# Reading an antibody interface on a UPF0033 domain

The target is a UPF0033 domain-containing protein from Pseudomonadota: MSRSNARTERGRRWYVGDRLHVDVRGLPCPEPLVAVLRLIDGGEAGDGLTALVSQEPLLLYPELDARGWRHRMVTPAADMPLRDGEVLLEIQRGPA

The starting binder is an antibody Fv: VH: QVQLQESGPGLVKPSQTLSLTCSFSGFPSSSINIRAGWIRQPSGKGLEWLAYIDATGKTNYNPSLKSRLTISKDTSKNQVSLKITSVTAADTAVYFCARKFFIGFEYWGQGTLVTVSS VL: DIQMTQSTSSLSASVGDRVTITCRASQRINNLLAWYQQKPGKAVKLLIYYASSLESGVPSRFSGSGSGTDYTLTISSLQQEDFATYFCQQDYSTPITFGQGTKLEIK

Predicted complex (target, then binder):
């Protein structure tokens, strides 16, 4: 799967049901959070997305707050092992 | 192409209220998430941030102008507005609106000159 | 309030020169810094965000570096169109503040 490394890196994307998933591991800071924010601001995330990141993206959280979105870290399924430090985030539009 | 356009009175008398509007156009498929601020620049001087409003409607103001500022937005019109009460000659400046994505303001208008004069 | 200082108010250089503009914050700002280009009569243009990330559509001759309190904008080979005033801006805390600007004049 070809991935663009130009000015905007969106990571690898796929759907599980209606929920967008994005893998932004290995991208240099701040590109993981930029990719997530572009999906949110562009409307591609609908009401939520799941993101795989190399480490807890603390700079992302204020940007989510400013947009009215929420997050939580989740335990991945047993058949999706993550390396030490990697996290799986559920990110969704806040309460109506 | 995303574009921002300031609209203002040009000339305002001292003690009056200065009202500015910023219109946003050229948004991609989603037009909803306006995060915007106002910055001013007196002739030959630096930039001074005035106010910011986020997508949730939360506002932040430069405390140096105390309570003279009001920022608001009208999402249905894609507009962000600023009011400055009790203006003086010190409020003469070019006023810019700008849109925020992450760190910094990614898009700016060309600015509109406001002169405070009798 | 975080004060942003650009110690050089104006700078003259020739086309092709490497130019460096500096910006110092009065406290650490964790790379939450942007650089802008301003030309008379035109919209201000974001060049660099997060201290070193190049904004889309900005020529690669522009780069940013630094950390903590000291930050630098570099133009690796100055072009005629780079005549402008350059500002840094911290985005660490409100009030948002800008450096006073550095005017780049091309000989």
């Amino acid at each position: 799967m070809s991935r663009s490394n130009a000015r905007t890196e969106r990571g690898r994307r796929w759907y599980v049901g209606d929920r967008l998933h994005v893998d932004v591991r290995g991208l240099p800071c701040p590109e993981p959070l930029v990719a997530v924010l572009r999906l949110i601001d562009g409307g591609e995330a609908g009401d939520g997305l799941t993101a795989l990141v190399s480490q807890e993206p603390l700079l992302l959280y204020p940007e989510l707050d400013a947009r009215g979105w929420r997050h939580r870290m989740v335990t991945p399924a047993a058949d999706m092992p993550l390396r030490d430090g990697e996290v799986l985030l559920e990110i969704q539009r806040g309460p109506a | 192409q995303v574009q921002l356009q300031e609209s203002g009175p040009g000339l305002v008398k001292p003690s009056q209220t200065l009202s500015l509007t910023c219109s946003f156009s050229g948004f991609p498929s989603s037009s909803i998430n306006i995060r915007a601020g106002w910055i001013r620049q007196p002739s030959g001087k630096g930039l001074e941030w005035l106010a910011y409003i986020d997508a949730t409607g939360k506002t932040n103001y430069n405390p140096s102008l105390k309570s003279r500022l009001t920022i608001s937005k009208d999402t249905s019109k894609n507009q962000v507005s600023l009011k400055i009460t009790s203006v003086t000659a010190a409020d003469t400046a070019v006023y810019f609106c700008a849109r925020k994505f992450f760190i910094g303001f990614e898009y700016w208008g060309q600015g509109t000159l406001v002169t405070v004069s009798s | 309030d975080i004060q942003m200082t650009q110690s050089t108010s104006s700078l003259s250089a020739s086309v092709g020169d490497r130019v460096t503009i500096t910006c110092r914050a009065s406290q650490r700002i964790n790379n939450l810094l942007a650089w802008y280009q301003q030309k008379p009569g035109k919209a201000v243009k974001l060049l660099i965000y997060y201290a070193s990330s190049l904004e889309s559509g900005v020529p690669s001759r522009f780069s940013g570096s630094g950390s903590g309190t000291d930050y630098t904008l570099t133009i690796s080979s100055l072009q005629q169109e780079d005549f402008a005033t350059y500002f840094c801006q911290q985005d660490y805390s409100t009030p948002i503040t800008f450096g006073q600007g550095t005017k780049l004049e091309i000989k």

The site is mostly helical. It offers nonpolar residues (L33, V34, L37, L59, A66) among charged ones (E31, R38, D41, E63, D65, R67), while loops add C29, P30 and G68.

Target residues carry no prefix, and H: and L: mark the binder's heavy and light chains, each numbered sequentially. None of these binders has been made or assayed, so structures and outcomes alike are computed. Each mutant is built on the template, the best design so far, and compared with it.

## 1. H:F101Y

H:F101, in CDR-H3, lies against V34, L37, R38 and D41, and its backbone hydrogen-bonds to R67. Would tyrosine here help or hurt the interaction?

Prediction: It hurts.

The tyrosine gains a hydrogen bond to the R38 backbone but loses V34. The new polar contact probably does not repay the disturbed nonpolar packing.

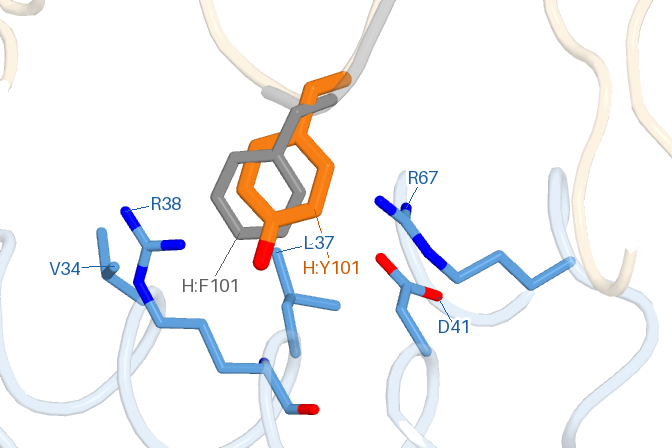
H:F101Y beside V34, L37, R38, D41 and R67, with the old side chain gray, the new one orange and the target blue. Only one of the repeated predictions is pictured each time, with dashes for its possible hydrogen bonds; the text goes by what most predictions agree on, which may be fewer bonds.

## 2. H:D54F

H:D54, in CDR-H2, rests on A66. Does phenylalanine give better affinity than the template has?

Prediction: No, poorer affinity.

The ring still touches only A66, and H:R35 slips off R67. So small a partner seems to offer little reward for the extra bulk.

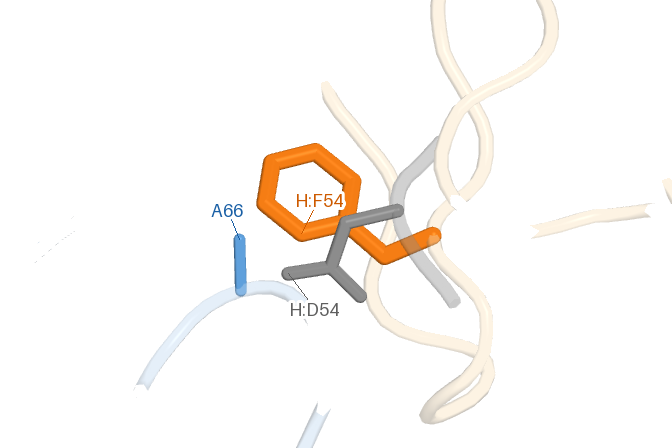
H:D54F next to target A66.

## 3. H:N33E + H:R35D

In CDR-H1, H:N33 hydrogen-bonds to D41, while H:R35 forms a salt bridge with E63 and leans on R67 despite their like charges. Would a mutant with acids at both positions be preferred?

Prediction: No, the template binds far better.

The mutant has no reliable bound position. A likely cause is that each acid faces a former partner, D41 or E63, that is also negative, though their effects cannot be separated.

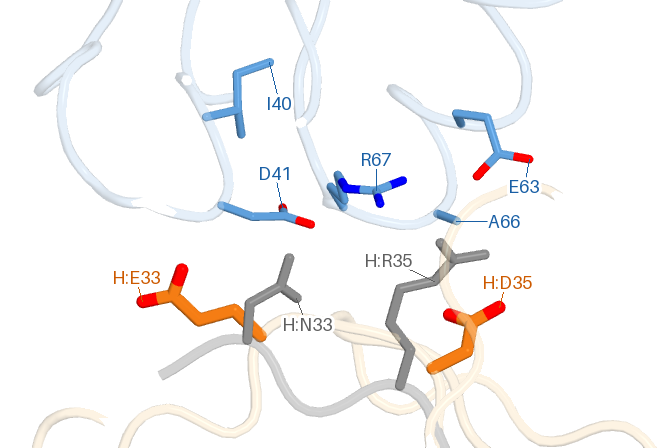
H:N33E + H:R35D overlaid on the template's pose, near D41, E63 and R67.

## 4. H:R35Y + H:F101K

Now tyrosine replaces the arginine paired with E63, and lysine replaces the ring lying on V34 and L37. Would this help or hurt?

Prediction: It hurts.

H:Y35 meets A66 and R67 without a salt bridge, and H:K101 only grazes V34, E63 and R67. H:R99 gains a hydrogen bond to the D41 backbone, while L:Y50 leaves L59. Lost packing and lost charge pairing may both contribute.

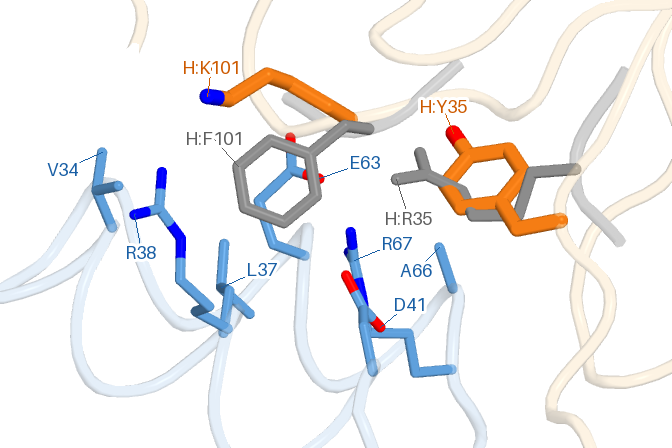
H:R35Y + H:F101K among target residues including V34, L37, E63 and R67.

## 5. H:N33Y + H:F102V

H:N33 bonds to D41, and H:F102, in CDR-H3, nestles against P30, L33, V34 and E63. Do tyrosine and valine, respectively, improve affinity?

Prediction: No, affinity is much poorer.

H:Y33 finds no lasting partner. H:V102 reaches L33, L37 and E63 but misses P30 and V34, and contacts elsewhere with D41, L59 and R67 drop away. Valine may be too short, although the lost hydrogen bond could also matter.

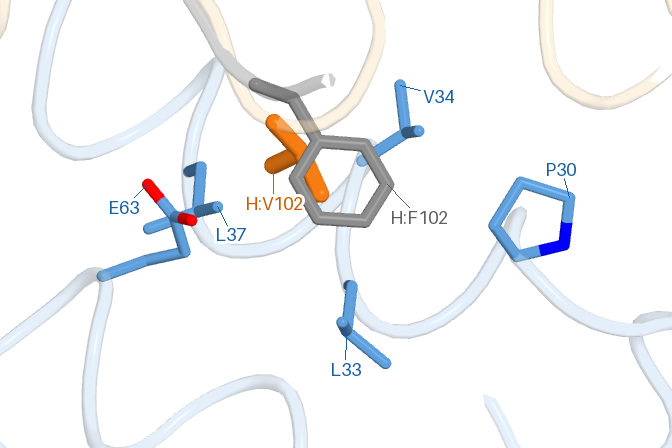
H:F102V with P30, L33, V34, L37 and E63.

## 6. L:Y49W

The framework residue L:Y49 hydrogen-bonds to E31 and touches V34. Would tryptophan be preferred here?

Prediction: No, the template binds far better.

No dependable arrangement emerges, so there are no new contacts to read. Tryptophan lacks the hydroxyl, and its wider ring may not fit.

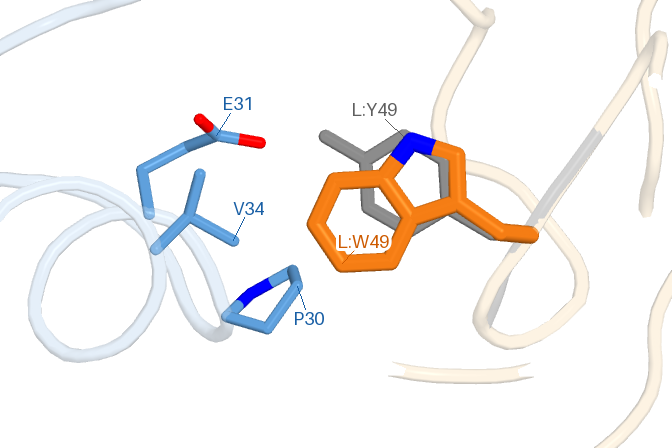
L:Y49W placed on the template's pose, beside P30, E31 and V34.

## 7. H:A55F + L:Y50N

H:A55, in CDR-H2, touches R67 and shares a backbone-to-backbone hydrogen bond with A66. L:Y50, in CDR-L2, covers C29, P30 and L59. Would enlarging the first and shrinking the second help or hurt?

Prediction: It hurts badly.

The binder's placement becomes uncertain. Phenylalanine may crowd a close backbone approach, and asparagine may leave a nonpolar patch uncovered; either could be responsible.

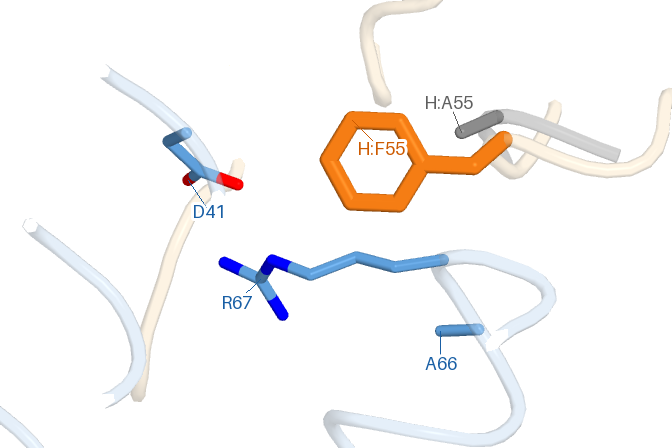
H:A55F overlaid on the template's pose, with D41, A66 and R67.

## 8. H:F101T

Return to the ring spanning V34, L37, R38 and D41. Does threonine in its place give better affinity?

Prediction: No, far poorer affinity.

The complex cannot be modelled with confidence. A short, branched, partly polar side chain presumably cannot cover this stretch of helix, and here no second mutation shares the blame.

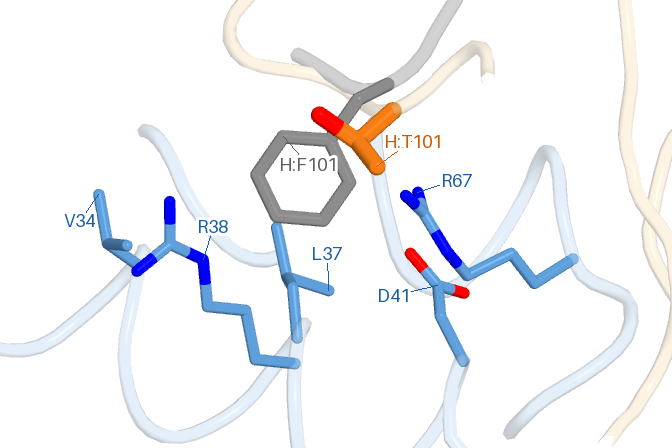
H:F101T with V34, L37, R38, D41 and R67.

## 9. H:F102D + L:S56D

H:F102 contacts P30, L33, V34 and E63, whereas L:S56, in CDR-L2, has no regular partner. Would aspartate at both positions be preferred?

Prediction: No, the template is strongly favored.

No clear binding mode appears. A charge among nonpolar residues and near E63 is the natural suspect, but H:F102D is not tried alone.

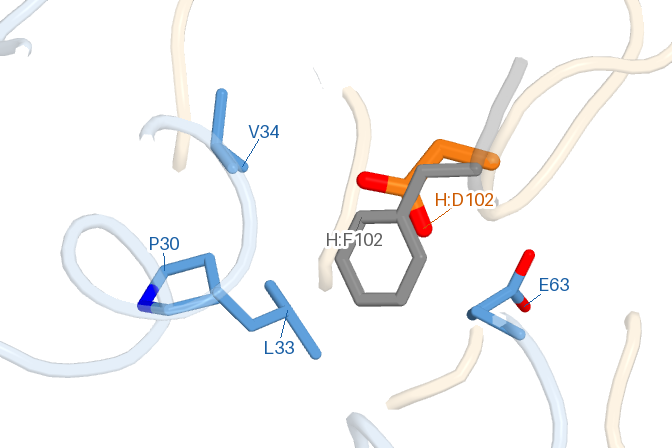
H:F102D set onto the template's pose, near P30, L33, V34 and E63.

## 10. H:A55S + H:F101L

Serine replaces the alanine beside A66 and R67, and leucine replaces the ring over V34 and L37. Would the pair help or hurt?

Prediction: It hurts.

H:L101 keeps the ring's partners except V34. H:S55 still touches R67 but loses the backbone bond to A66, which H:D54 also leaves. New contacts from H:N33 to D41 and from H:T56 to R67 apparently fail to compensate.

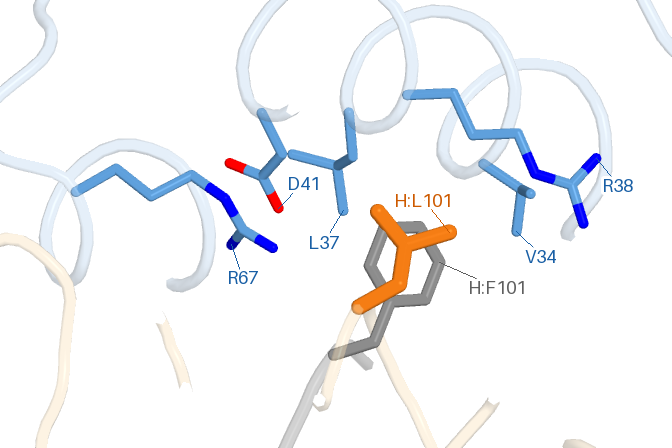
H:F101L beside V34, L37, R38, D41 and R67.

## 11. H:S31F

H:S31, in CDR-H1, makes no persistent contact with the target. Does phenylalanine here raise affinity?

Prediction: No, affinity falls.

The ring finds no partner either, although H:S29 gains a hydrogen bond to the D41 backbone and H:F102 reaches L37. These contacts do not explain the loss.

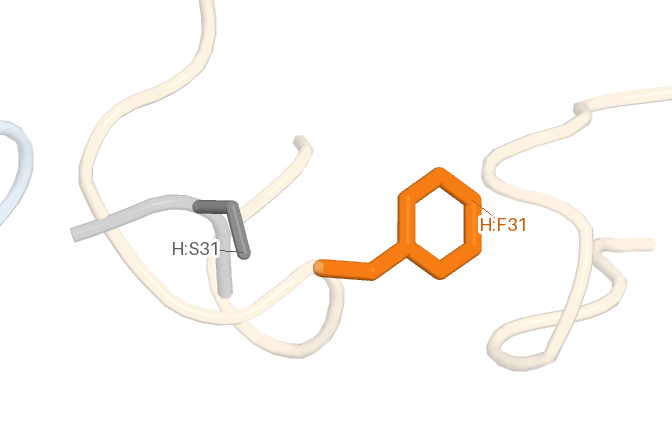
H:S31F, with the template overlaid on the mutant's pose and no target residue close enough to draw.

## 12. H:F102I

Isoleucine keeps the position facing P30, L33, V34 and E63 nonpolar but changes its shape. Would this mutant be preferred?

Prediction: No, the template binds much better.

H:I102 retains only L33 and E63, and the binder shifts. CDR-H2 loses its hold on A66, and H:F101 leaves D41. Hydrophobicity alone seems insufficient; the ring's reach may help seat the whole interface.

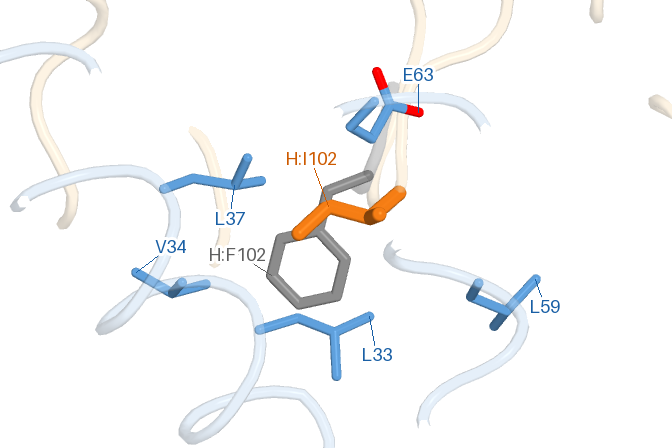
H:F102I near L33, V34, L37, L59 and E63, with the template overlaid on the mutant's pose.

## 13. H:S29R

H:S29, in CDR-H1, has no stable contact in the template. Would arginine help or hurt?

Prediction: It helps, and this mutant becomes the template.

The arginine has no stable partner either, so the contacts leave the gain unexplained. Longer-range attraction to acids such as D41 is only a possibility.

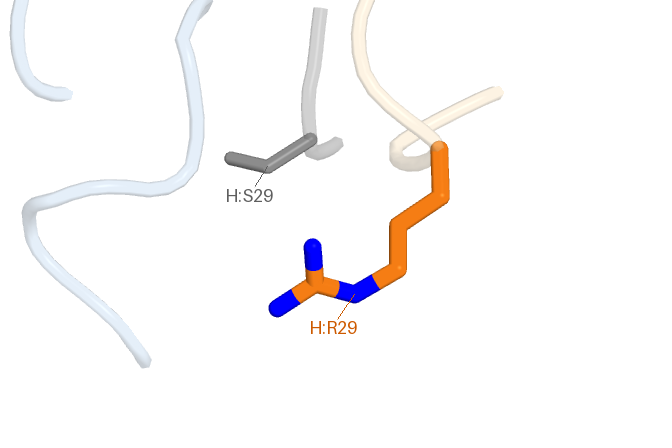
H:S29R, with the earlier binder overlaid on the mutant's pose and no target residue in drawing range.

## 14. H:I32S + L:L32F

Neither H:I32, in CDR-H1, nor L:L32, in CDR-L1, consistently touches the target. Do serine and phenylalanine, respectively, give better affinity than the template carrying H:S29R?

Prediction: Yes, better affinity, and both are carried forward.

H:S32 now meets R67, and L:F32 rests on L59. H:R35 switches its salt bridge from E63 to D41, while H:F101 loses D41 and H:F102 loses V34. The ring plausibly extends nonpolar coverage while serine lets its loop settle closer, but neither can be credited alone.

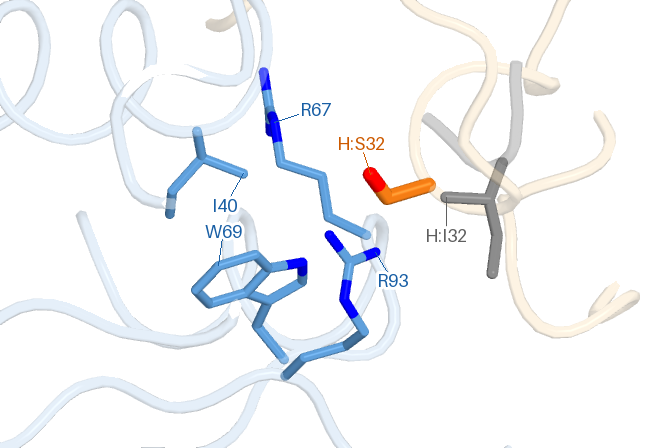
H:I32S with target I40, R67, W69 and R93.

## 15. H:N60D + L:I96W

H:N60, in CDR-H2, and L:I96, in CDR-L3, also lack lasting target contacts. Would a mutant with aspartate and tryptophan at these positions be preferred?

Prediction: Yes, it binds better and becomes the template.

Neither new residue steadily engages the target. H:F101 regains D41, and L:E55 loses a salt bridge with R38. The contacts give no clear explanation, though an indirect effect on loop support is conceivable.

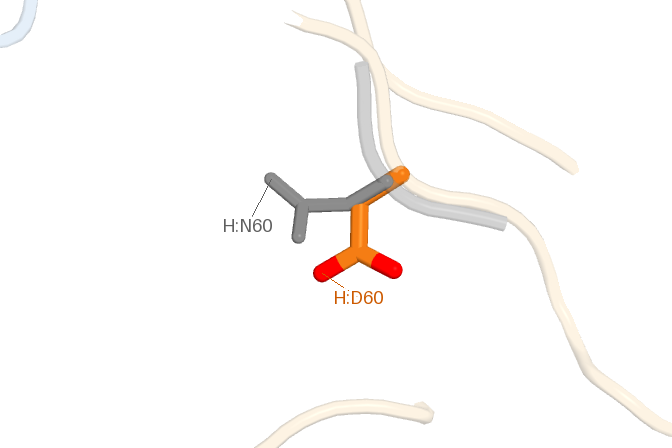
H:N60D, with no target residue near enough to show.

## 16. H:F101N + L:E55S

H:F101 again lies on V34, L37, R38 and D41, while L:E55, in CDR-L2, just brushes R38. Would asparagine and serine, respectively, help or hurt?

Prediction: They hurt greatly, and the template stays.

The mutant has no trustworthy docked position. Loss of the ring is the likelier cause, given H:F101T, though L:E55S may contribute.

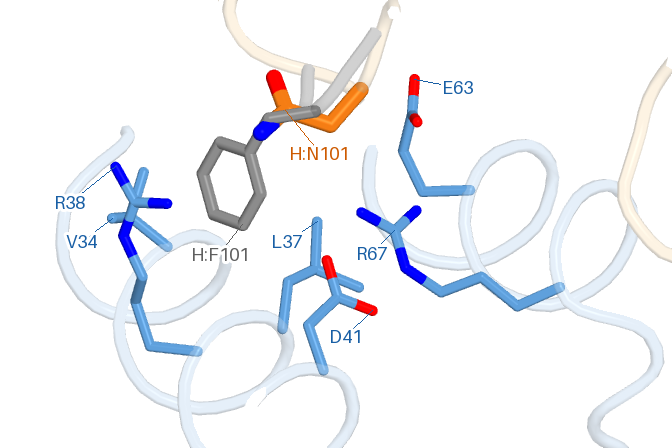
H:F101N overlaid on the template's pose, with target residues including V34, L37, R38 and D41.

## What the predictions favor

The best design carries H:S29R + H:I32S + H:N60D + L:L32F + L:I96W. It is predicted to bind far better than the start, through a confidently modelled interface.

Its sequence is: VH: QVQLQESGPGLVKPSQTLSLTCSFSGFPRSSSNIRAGWIRQPSGKGLEWLAYIDATGKTDYNPSLKSRLTISKDTSKNQVSLKITSVTAADTAVYFCARKFFIGFEYWGQGTLVTVSS VL: DIQMTQSTSSLSASVGDRVTITCRASQRINNFLAWYQQKPGKAVKLLIYYASSLESGVPSRFSGSGSGTDYTLTISSLQQEDFATYFCQQDYSTPWTFGQGTKLEIK

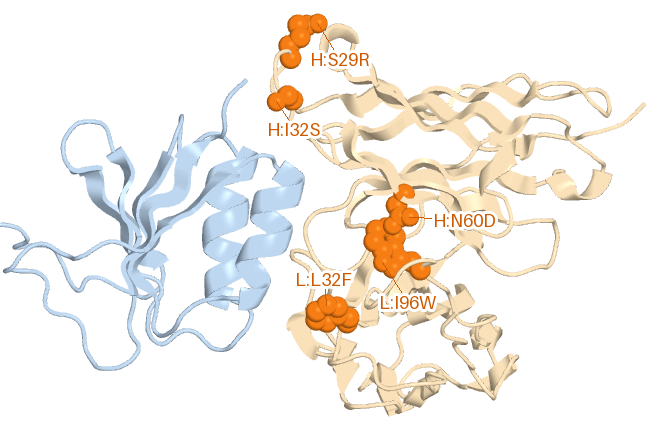
The whole final complex, with the target pale blue, the binder pale orange and the mutated side chains as orange spheres.

So what does this target want? The predictions favor aromatic rings over its nonpolar surface. Phenylalanine is preferred at H:101, over V34 and L37, and at H:102, against P30 and L33. The light chain extends that cover with L:Y49 on V34, L:Y50 on C29, P30 and L59, and L:F32 on L59.

Around the rings, the favored design pairs opposite charges: H:R35 with D41 and H:E106 with R38. It also keeps compact residues at H:D54 and H:A55, where the backbone bonds to A66.

The predictions argue against aliphatic or polar replacements for the CDR-H3 phenylalanines, even tyrosine at H:101. They also disfavor acids at H:33 and H:35 together, and added bulk at H:31, H:54 or L:49. Every predicted gain comes from positions that had no steady target contact, so the favored course is to preserve the aromatic core and explore around it.